The target is the TY-Chap N-terminal domain-containing protein from Nitrobacteraceae, and the binder is a minibinder of 80 residues.

Target sequence, which may be one domain of the full protein: MFELSRGEQPARKLAGEAMARWLRWIAAALAFTAPASAADSFADLQAAYHCDVVRRLEQIYAAGDPRIDLNRYLVIDLPARTHAYVQCQIFDNRTRIHCEASSGFWFAKKGQKRTLYLPPRAVAALAKLGFDTDDRAGNFNLDQYVDKSANFHPLADLMLRALHDGYGARSDMKLLFNAPFAPATPESCIPVS

Starting binder sequence: MKITKEIVMNPEKFQAALQARLREKVDSGEIEPVSVKNVKEAMRELLEEAYGDDVDLDAIVSSIGLIFSRDSKRQALRRL

Co-folded model of the target and the binder:
């Protein structure tokens, strides 16, 4: 009768159990290090919200007195990310667009750190979209002309791209819209079941 | 109508007051159309009416832009 096999068997069981536990722990850690379902997530965000944003911008462009009304704006909030938003306003008789992307400047008390932290690559992504990323006195700013054909698809994509690349918006996150001239989800964007 | 601090601190009331001021300026021929510059000037007028000479308005007007999200405007005015 050989006791050597008993001694090795407990050691093998212990090593096997530790390895199995270690492998499960590695698998969990790898799941945390992978980009969370970010593959094609802009395309998914665009598919979820592009129609809504475009149609609201069209309503905002068409409504009211183009010479004077200040209600010609769209704010898109991302409530899953504290103080994250993008906003655009049409003015100068519907010829100009002024957009702002939140830098967190307005949500910090004087002398306190901002609750909205943007890593350098997020700031760079907003700069690539055309935002001035000098945040020492306010939000990031972008100014452009309204397209001659009043095509709002590029501006809708810009706003959604800023939310995605700047603040991590995904299609499974709720967006909130504040637009006095376009307060409701457009009927043409509601899926027909 | 007298612009008060209470009106300025309410985003919807402030925007309505700003809109009314700009409409008066357009109707009188002082401005046309409403531009970024015209809006900033009208905002300064309303803030001066509400706060008087007690605060530095230039930084607030120059730094909050034209778009008044409820939270952004409220936080900007808290810096006064």
């Amino acid at each position: 009768m050989f006791e050597l096999s008993r001694g090795e068997q407990p050691a093998r069981k212990l090593a096997g159990e530790a390895m199995a536990r270690w492998l499960r722990w590695i698998a969990a850690a790898l799941a945390f290090t992978a980009p969370a379902s970010a593959a094609d997530s802009f395309a998914d965000l665009q598919a979820a919200y592009h129609c809504d944003v475009v149609r609201r911008l069209e309503q905002i462009y068409a409504a009211g007195d183009p010479r004077i009304d200040l209600n010609r704006y769209l704010v898109i909030d991302l409530p899953a990310r504290t103080h994250a938003y993008v906003q655009c306003q049409i003015f100068d008789n519907r010829t100009r667009i002024h957009c702002e992307a939140s830098s967190g400047f307005w949500f910090a008390k004087k002398g306190q750190k901002r609750t909205l932290y943007l890593p350098p690559r997020a700031v760079a992504a907003l700069a690539k979209l055309g935002f001035d990323t000098d945040d020492r006195a306010g939000n990031f700013n972008l100014d452009q002309y309204v397209d001659k054909s009043a095509n709002f698809h590029p501006l809708a994509d810009l706003m959604l791209r800023a939310l995605h690349d700047g603040y991590g918006a995904r299609s499974d996150m709720k967006l909130l819209f504040n637009a006095p001239f376009a307060p409701a989800t457009p009927e043409s964007c509601i899926p027909v079941s | 109508m007298k612009i008060t601090k209470e009106i300025v601190m309410n985003p919807e009331k402030f925007q309505a007051a700003l809109q009314a001021r700009l409409r008066e300026k357009v109707d009188s021929g002082e401005i046309e159309p409403v531009s970024v510059k015209n809006v900033k000037e009208a905002m300064r007028e309303l803030l001066e009416e509400a706060y008087g000479d007690d605060v530095d308005l230039d930084a607030i007007v120059s730094s909050i832009g034209l778009i008044f999200s409820r939270d952004s405007k409220r936080q900007a005015l808290r810096r006064l």

The site on the target combines three kinds of surface. A loop running from R67 to N71 offers charge at R67 and D69, greasy side chains at I68 and L70, and exposed backbone. Beside it, strands present Y73, Y85, F91 and H98 among more polar neighbours such as Q87 and E100. A short helical stretch adds the aromatic pair F105 and W106. The starting binder meets the loop mainly with helix 2, where L18 and L22 pack on target L70, V26 packs on target I68, R23 pairs with target D69, and Q19 hydrogen-bonds to the backbone of target I68 and L70. The binder loop from E32 to S35 lies near target R67 and D92, V36 and V39 on helix 3 cover target F91 and L70, and helix 5 reaches the aromatic pair through Q75, A76 and R79. No binding measurements enter this account: the structures and the effects of every change are computed.

The first mutant carries S69N, on helix 5 of the binder. The complex between the target and this mutant is predicted to bind as tightly as the current lead, which here is the starting design. S69 makes only marginal contact with target V75, Y85 and Q87, whereas N69 forms a hydrogen bond to target Y73. The longer polar side chain gains a partner, but that one bond probably adds too little to matter. The lead is kept unchanged.

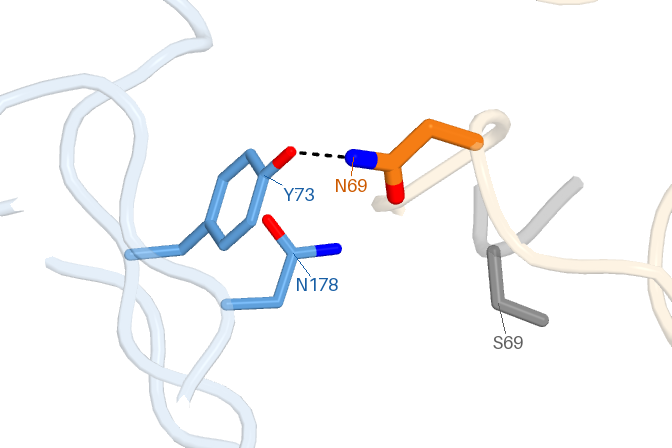
S69N on the binder, with the old side chain in gray, the new one in orange and target residues Y73 and N178 in blue. In every panel, a dashed line is a polar contact in that particular model; the text goes by what most predictions agree on, which may be fewer bonds.

The next mutant combines V26A on helix 2, E32F in the following loop and V39I on helix 3. Introducing the three together is predicted to decrease affinity for the target by a large margin. In the lead, V26 packs on target I68, E32 forms a salt bridge with target R67, and V39 packs on target L70. The model of the mutant does not settle into a reliable arrangement, so its new contacts cannot be read. Loss of the negative charge opposite R67 is a likely contributor, though the three changes cannot be separated. The lead stands.

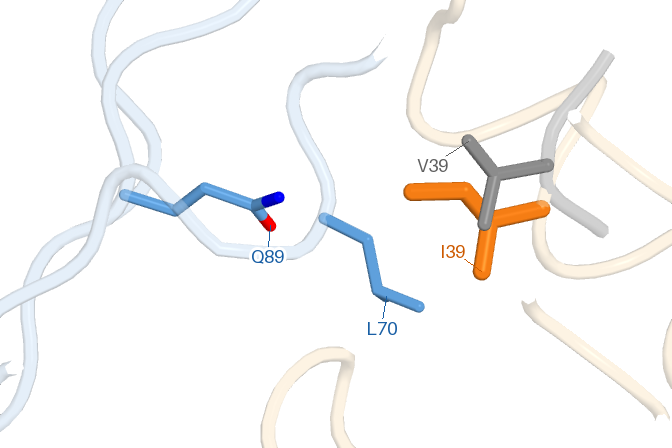
V39I on helix 3 of the binder, shown with target residues L70 and Q89.

L22F and R23F on helix 2 are then joined to R79W on helix 5. Relative to the current lead, predicted binding deteriorates greatly. L22 packs on target L70. R23 packs on target I68 and pairs with target D69, and R79 lies against target F105 and W106 while hydrogen-bonding to the backbone of A108. The mutant's placement on the target is too uncertain to show what replaces these contacts. Two positive charges are exchanged for aromatic rings, which presumably costs the salt bridge to D69, but no share of the loss can be assigned to any one change. The lead is retained.

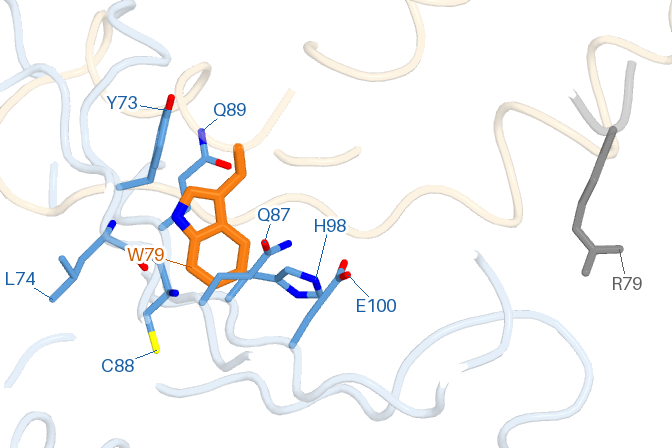
R79W on helix 5 of the binder, near target residues Y73, L74, Q87, C88, Q89, H98 and E100.

V34F alters the loop between helices 2 and 3. The change seems to hurt, and the predicted loss is plain. V34 shares backbone-to-backbone hydrogen bonds with target R67 and D92 while its small side chain packs on target R67 and I68. The modelled complex with F34 is not dependable enough to list contacts. A likely reason for the loss is size, since a bulky ring has to fit where the two backbones run close together. V34 remains in the lead.

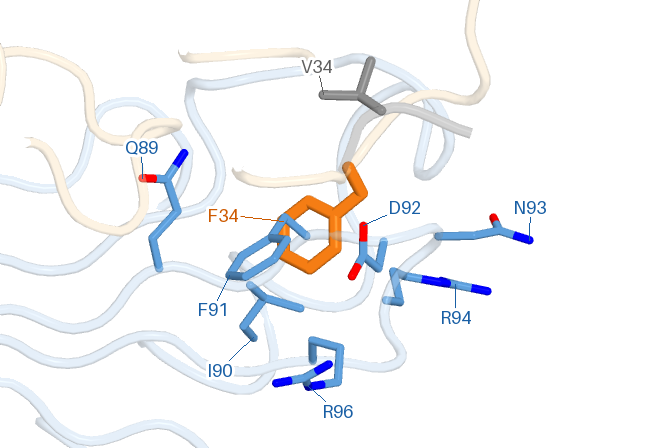
V34F in the binder loop, with target residues Q89, I90, F91, D92, N93, R94 and R96.

Q15L on helix 2, V36W on helix 3 and I67T on helix 5 are tried together. Judged against the current lead, the mutant's predicted binding is much worse. Q15 hydrogen-bonds to target N71 and V36 packs on target F91, while I67 has no lasting contact with the target. Once more the computed pose is unreliable. Leucine cannot replace the hydrogen bond that Q15 makes, which may account for part of the loss, but the trio does not reveal which change matters most. The lead does not move.

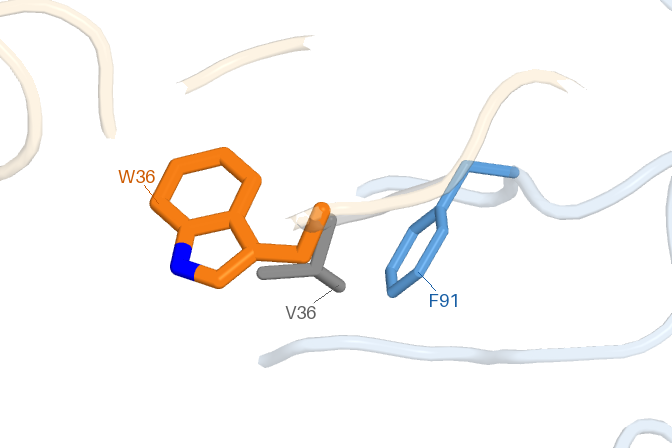
V36W on helix 3 of the binder, facing target residue F91.

The following mutant has Q19F and L22K on helix 2 with I64V on helix 5. It should bind the target less avidly than the current lead, a plain predicted loss. Q19 hydrogen-bonds to the backbone of target I68 and L70 and packs on target D69; L22 packs on target L70; I64 only grazes target E100. No trustworthy contacts emerge for the replacements. Phenylalanine lacks the polar group that serves the loop backbone, and lysine puts a charge where a greasy side chain met L70, so either could be at fault. The lead is again unaltered.

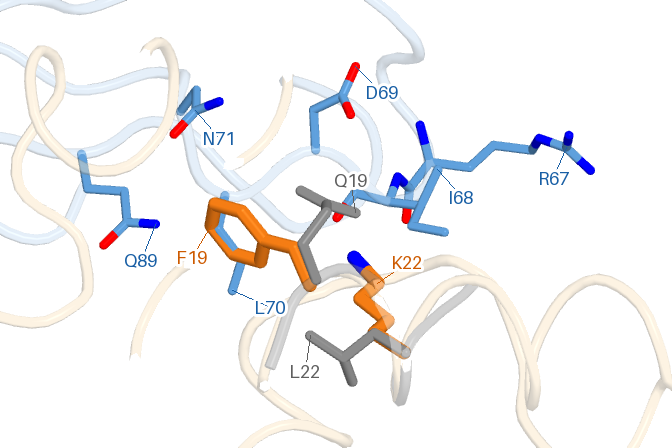
Q19F and L22K on helix 2 of the binder, beside target residues R67, I68, D69, L70, N71 and Q89.

Q19N tests the same helix 2 position alone. The complex between the target and this mutant is predicted to bind far less tightly than the current lead. Asparagine keeps the amide of glutamine but is shorter, and the model gives no firm position for it. The inference is that the shorter side chain no longer reaches the backbone of target I68 and L70 as Q19 does. Q19 is kept.

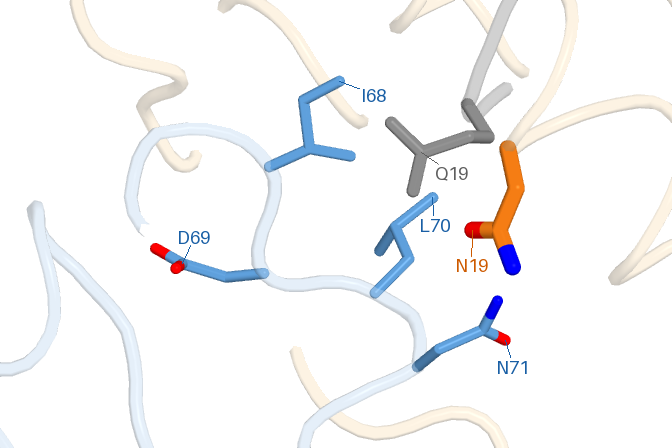
Q19N on helix 2 of the binder, against target residues I68, D69, L70 and N71.

R23E reverses a charge further along helix 2. Introducing it is predicted to decrease affinity for the target, and the loss is plain. R23 packs on target I68 and forms a salt bridge with target D69. Although the mutant's pose is unclear, glutamate carries the same negative charge as D69, so repulsion probably takes the place of attraction. The lead keeps its arginine.

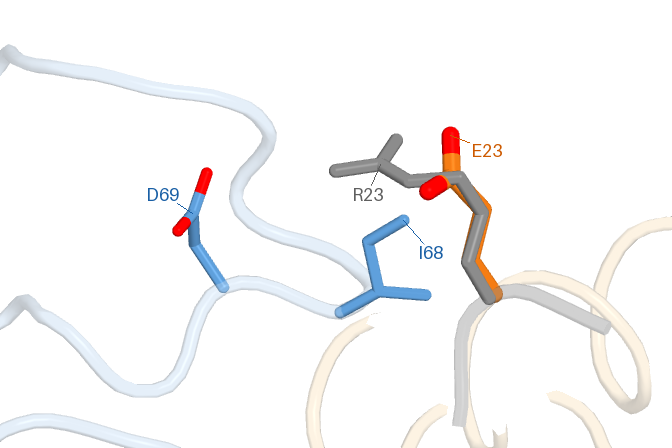
R23E on helix 2 of the binder, with target residues I68 and D69.

Q15S and Q19H on helix 2 are combined with L66K on helix 5. Relative to the current lead, predicted binding persists essentially unchanged. The binder shifts on the target as a whole. S15 loses the hydrogen bond to target N71, H19 leaves the loop backbone for slight contact with target W106 and A137, and K66, in place of a leucine that only brushed target E100, packs on target F91. Contacts from V26, V39 and S63 to target I68, L70 and W106 also disappear. The contacts alone do not explain why so much rearrangement leaves the prediction level. The lead is not replaced.

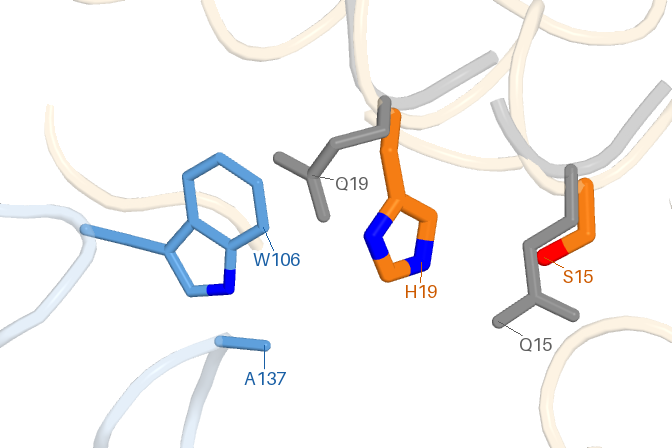
Q15S and Q19H on helix 2 of the binder, with target residues W106 and A137.

L18Y returns to the greasy face of helix 2. The change seems to hurt, with a plain drop in predicted binding. L18 packs on target L70, and the model offers no dependable contact for Y18. Tyrosine is larger and carries a hydroxyl group, so it probably suits this leucine-to-leucine contact less well. L18 stays in the lead.

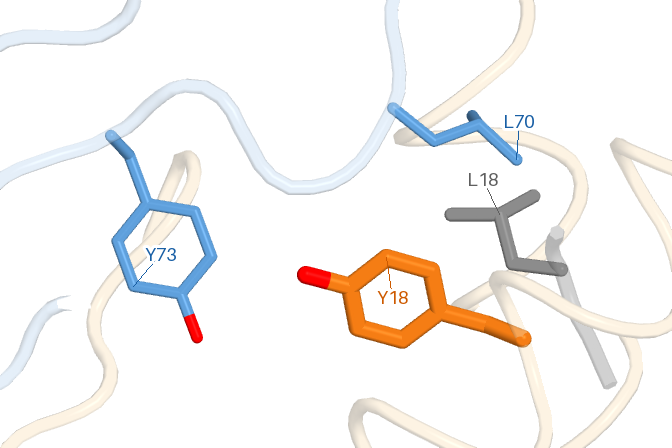
L18Y on helix 2 of the binder, near target residues L70 and Y73.

Q19I places a branched, greasy side chain at position 19. Set against the current lead, its predicted binding is judged far worse. The hydrogen bonds from Q19 to the backbone of target I68 and L70 have no possible equivalent in an isoleucine side chain, which is the likeliest reason for the loss, although the mutant's own pose remains unresolved. The lead retains Q19.

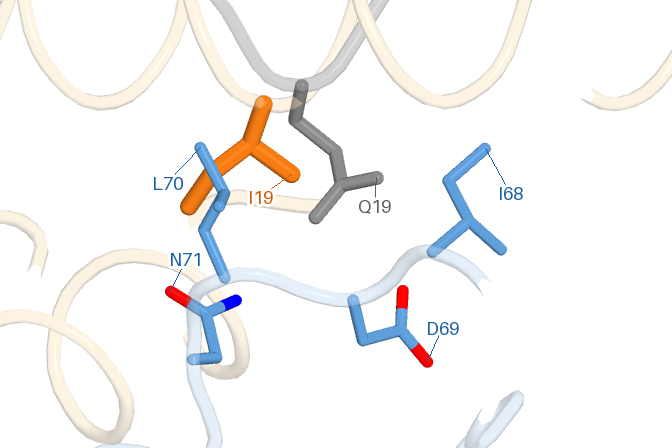
Q19I on helix 2 of the binder, beside target residues I68, D69, L70 and N71.

S35V sits in the loop just before helix 3. The mutant should bind the target far less avidly than the current lead. S35 makes only faint contact with target F91 and D92, and V35 cannot be placed with confidence. So large a predicted loss is not explained by the few contacts S35 makes. Serine is kept.

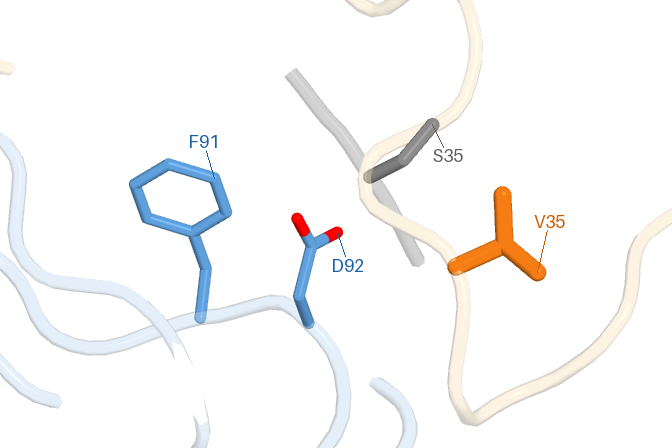
S35V in the binder loop, with target residues F91 and D92.

S69Y revisits the helix 5 position where asparagine was tried. The complex between the target and this mutant is predicted to bind far more tightly than the current lead. Y69 itself shows no lasting contact in this model. The gains lie elsewhere: binder A59 packs on target F105, I64 packs on target H98, and R70 forms a salt bridge with target D77, while R79 gives up its packing on target W106. The improvement therefore seems to come through a resettled interface, and the contacts do not show how tyrosine brings it about. S69Y is carried forward, and this mutant becomes the current lead.

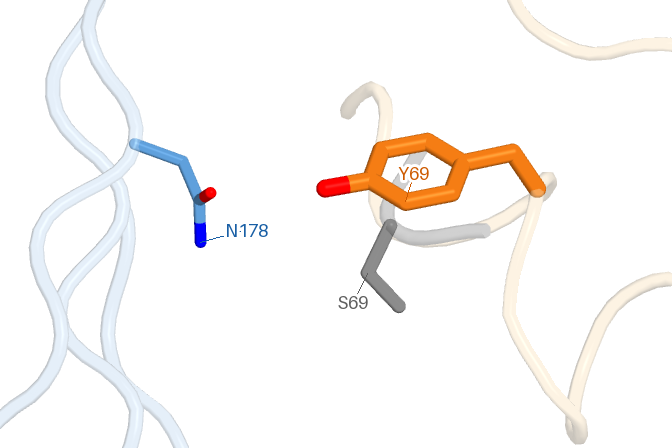
S69Y on helix 5 of the binder, shown with target residue N178.

On this new lead, Q19L, V39I and R70L are introduced together. The combination is predicted to decrease affinity for the target by a large margin. In the lead, Q19 still hydrogen-bonds to the backbone of target I68 and L70, V39 now packs on target F91, and R70 pairs with target D77. The mutant yields no reliable pose. Leucine can supply neither the hydrogen bonds of Q19 nor the charge of R70, so both losses may contribute, but the test does not divide them. The lead with Y69 continues.

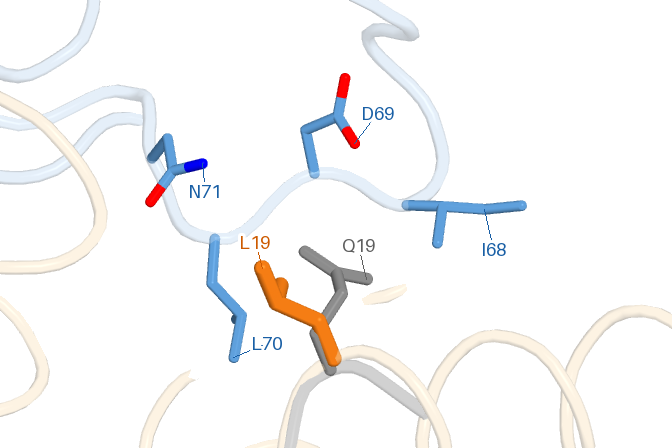
Q19L on helix 2 of the binder, near target residues I68, D69, L70 and N71.

S62Q lies at the end of helix 4. Relative to the current lead, predicted binding deteriorates greatly. S62 hydrogen-bonds to the backbone of target A137, whereas Q62 only skims that residue. Elsewhere Q19 gains a hydrogen bond to target D69 but loses the one to the backbone of I68, and the packing of V39 on target F91 and of A59 on target F105 is gone. Here the longer side chain apparently fails to recover the bond that serine made. S62 is retained.

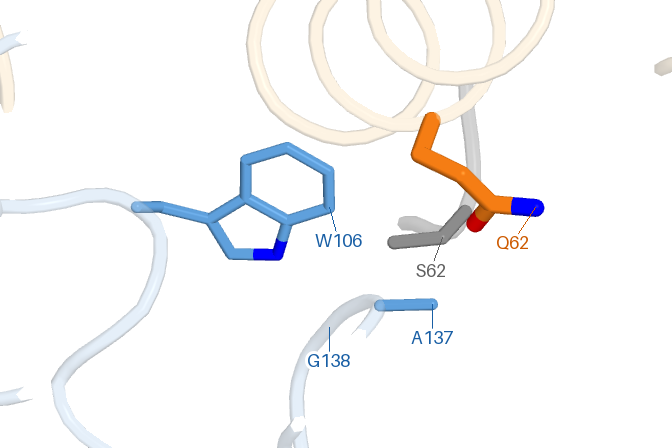
S62Q on helix 4 of the binder, with target residues W106, A137 and G138.

V39S trims a greasy side chain on helix 3. The change seems to hurt badly, by prediction. V39 packs on target F91, while S39 merely touches target L70. New hydrogen bonds appear from Q15 to the backbone of L70, from Q19 to D69 and from S63 to the backbone of A137, yet P33 loses its packing on target R67, D92 and N93. A small polar side chain is probably a poor partner for F91, and the added hydrogen bonds do not make up the difference. The lead keeps V39.

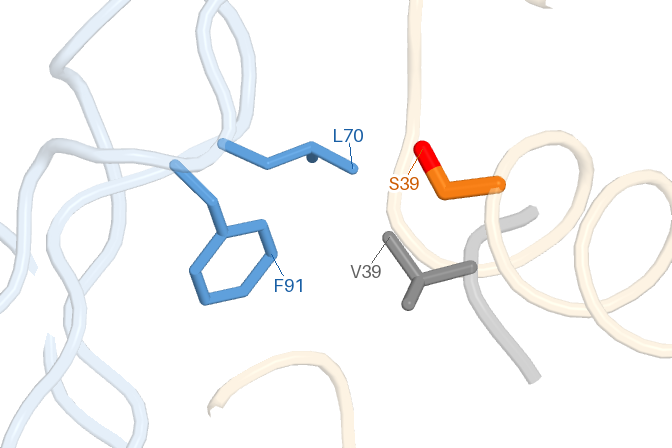
V39S on helix 3 of the binder, with target residues L70 and F91.

The next mutant joins P33S in the loop after helix 2, S62Q on helix 4 and L66E on helix 5. Judged against the current lead, its predicted binding is far better. The pose shifts. S33 keeps the packing on target R67 but not that of P33 on D92 and N93. Q62 now hydrogen-bonds to the backbone of target A137 and N139, and its own backbone bonds to N141. L66 had packed on target Y73; E66 instead hydrogen-bonds to target H83 and Y85 and packs on W106. S63 exchanges a hydrogen bond to target E100 for one to W106, while I64 loses its packing on F91 and H98. The polar side chains plausibly suit the hydrogen-bonding groups they now meet, but the gain belongs to the trio, especially as S62Q alone fares badly. All three changes are carried forward.

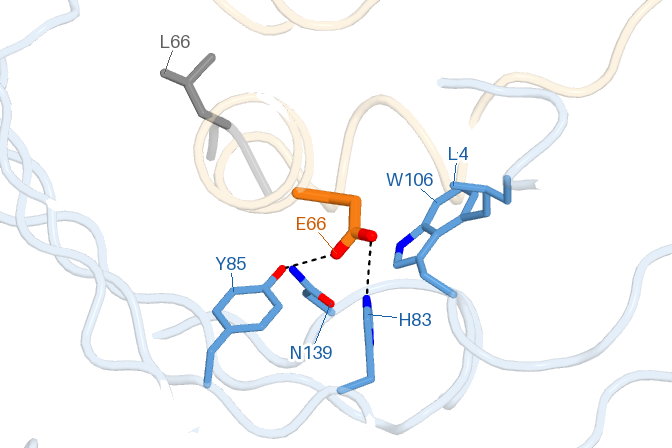
L66E on helix 5 of the binder, with target residues L4, H83, Y85, W106 and N139.

This last mutant is the best design overall. It carries S69Y + P33S + S62Q + L66E, and its predicted binding is far better than that of the starting binder.

Final binder sequence: MKITKEIVMNPEKFQAALQARLREKVDSGEIESVSVKNVKEAMRELLEEAYGDDVDLDAIVQSIGEIFYRDSKRQALRRL

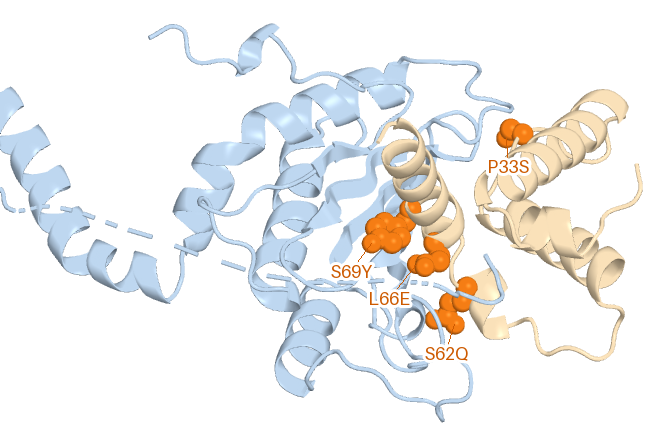
The whole final complex, with the target in pale blue, the binder in pale orange and the side chains that differ from the starting design as orange spheres.

What the predictions favor, then, is a binder that treats the target loop from R67 to N71 as its anchor. Position 19 needs a side chain long enough and polar enough to hydrogen-bond to the backbone of target I68 and L70. Glutamine does this, and asparagine and isoleucine each fail when tried alone; phenylalanine and leucine fail in company, and histidine is tolerated only alongside other changes and a shifted pose. Around it, positions 18 and 22 favor leucine against target L70, though the evidence at 22 comes only from combinations. Position 23 is best left as arginine: glutamate is unfavorable near D69, even though the final model shows R23 packing on I68 and no longer lists the salt bridge.

Next to the loop, position 34 favors a compact valine, and position 39 needs a greasy side chain for target F91. Serine is too small and polar there, and isoleucine appears only in losing combinations, so its own effect is unknown. Position 35 favors serine over valine for reasons the contacts leave open.

On the strand and aromatic side, tyrosine at 69 is strongly favored over serine, while asparagine brings no gain. In the final model Y69 packs on target H83 and Y85, a contact absent when the change is first made. Glutamate at 66 is well matched to H83 and Y85, and glutamine at 62 to the backbone around A137 and N139, but both are supported only as part of the final trio, with S33. Glutamine at 62 should not be assumed to help in another setting. The main things to avoid are greasy replacements for side chains that hydrogen-bond to the loop, a negative charge facing D69, and added bulk where the binder's backbone runs against the target's.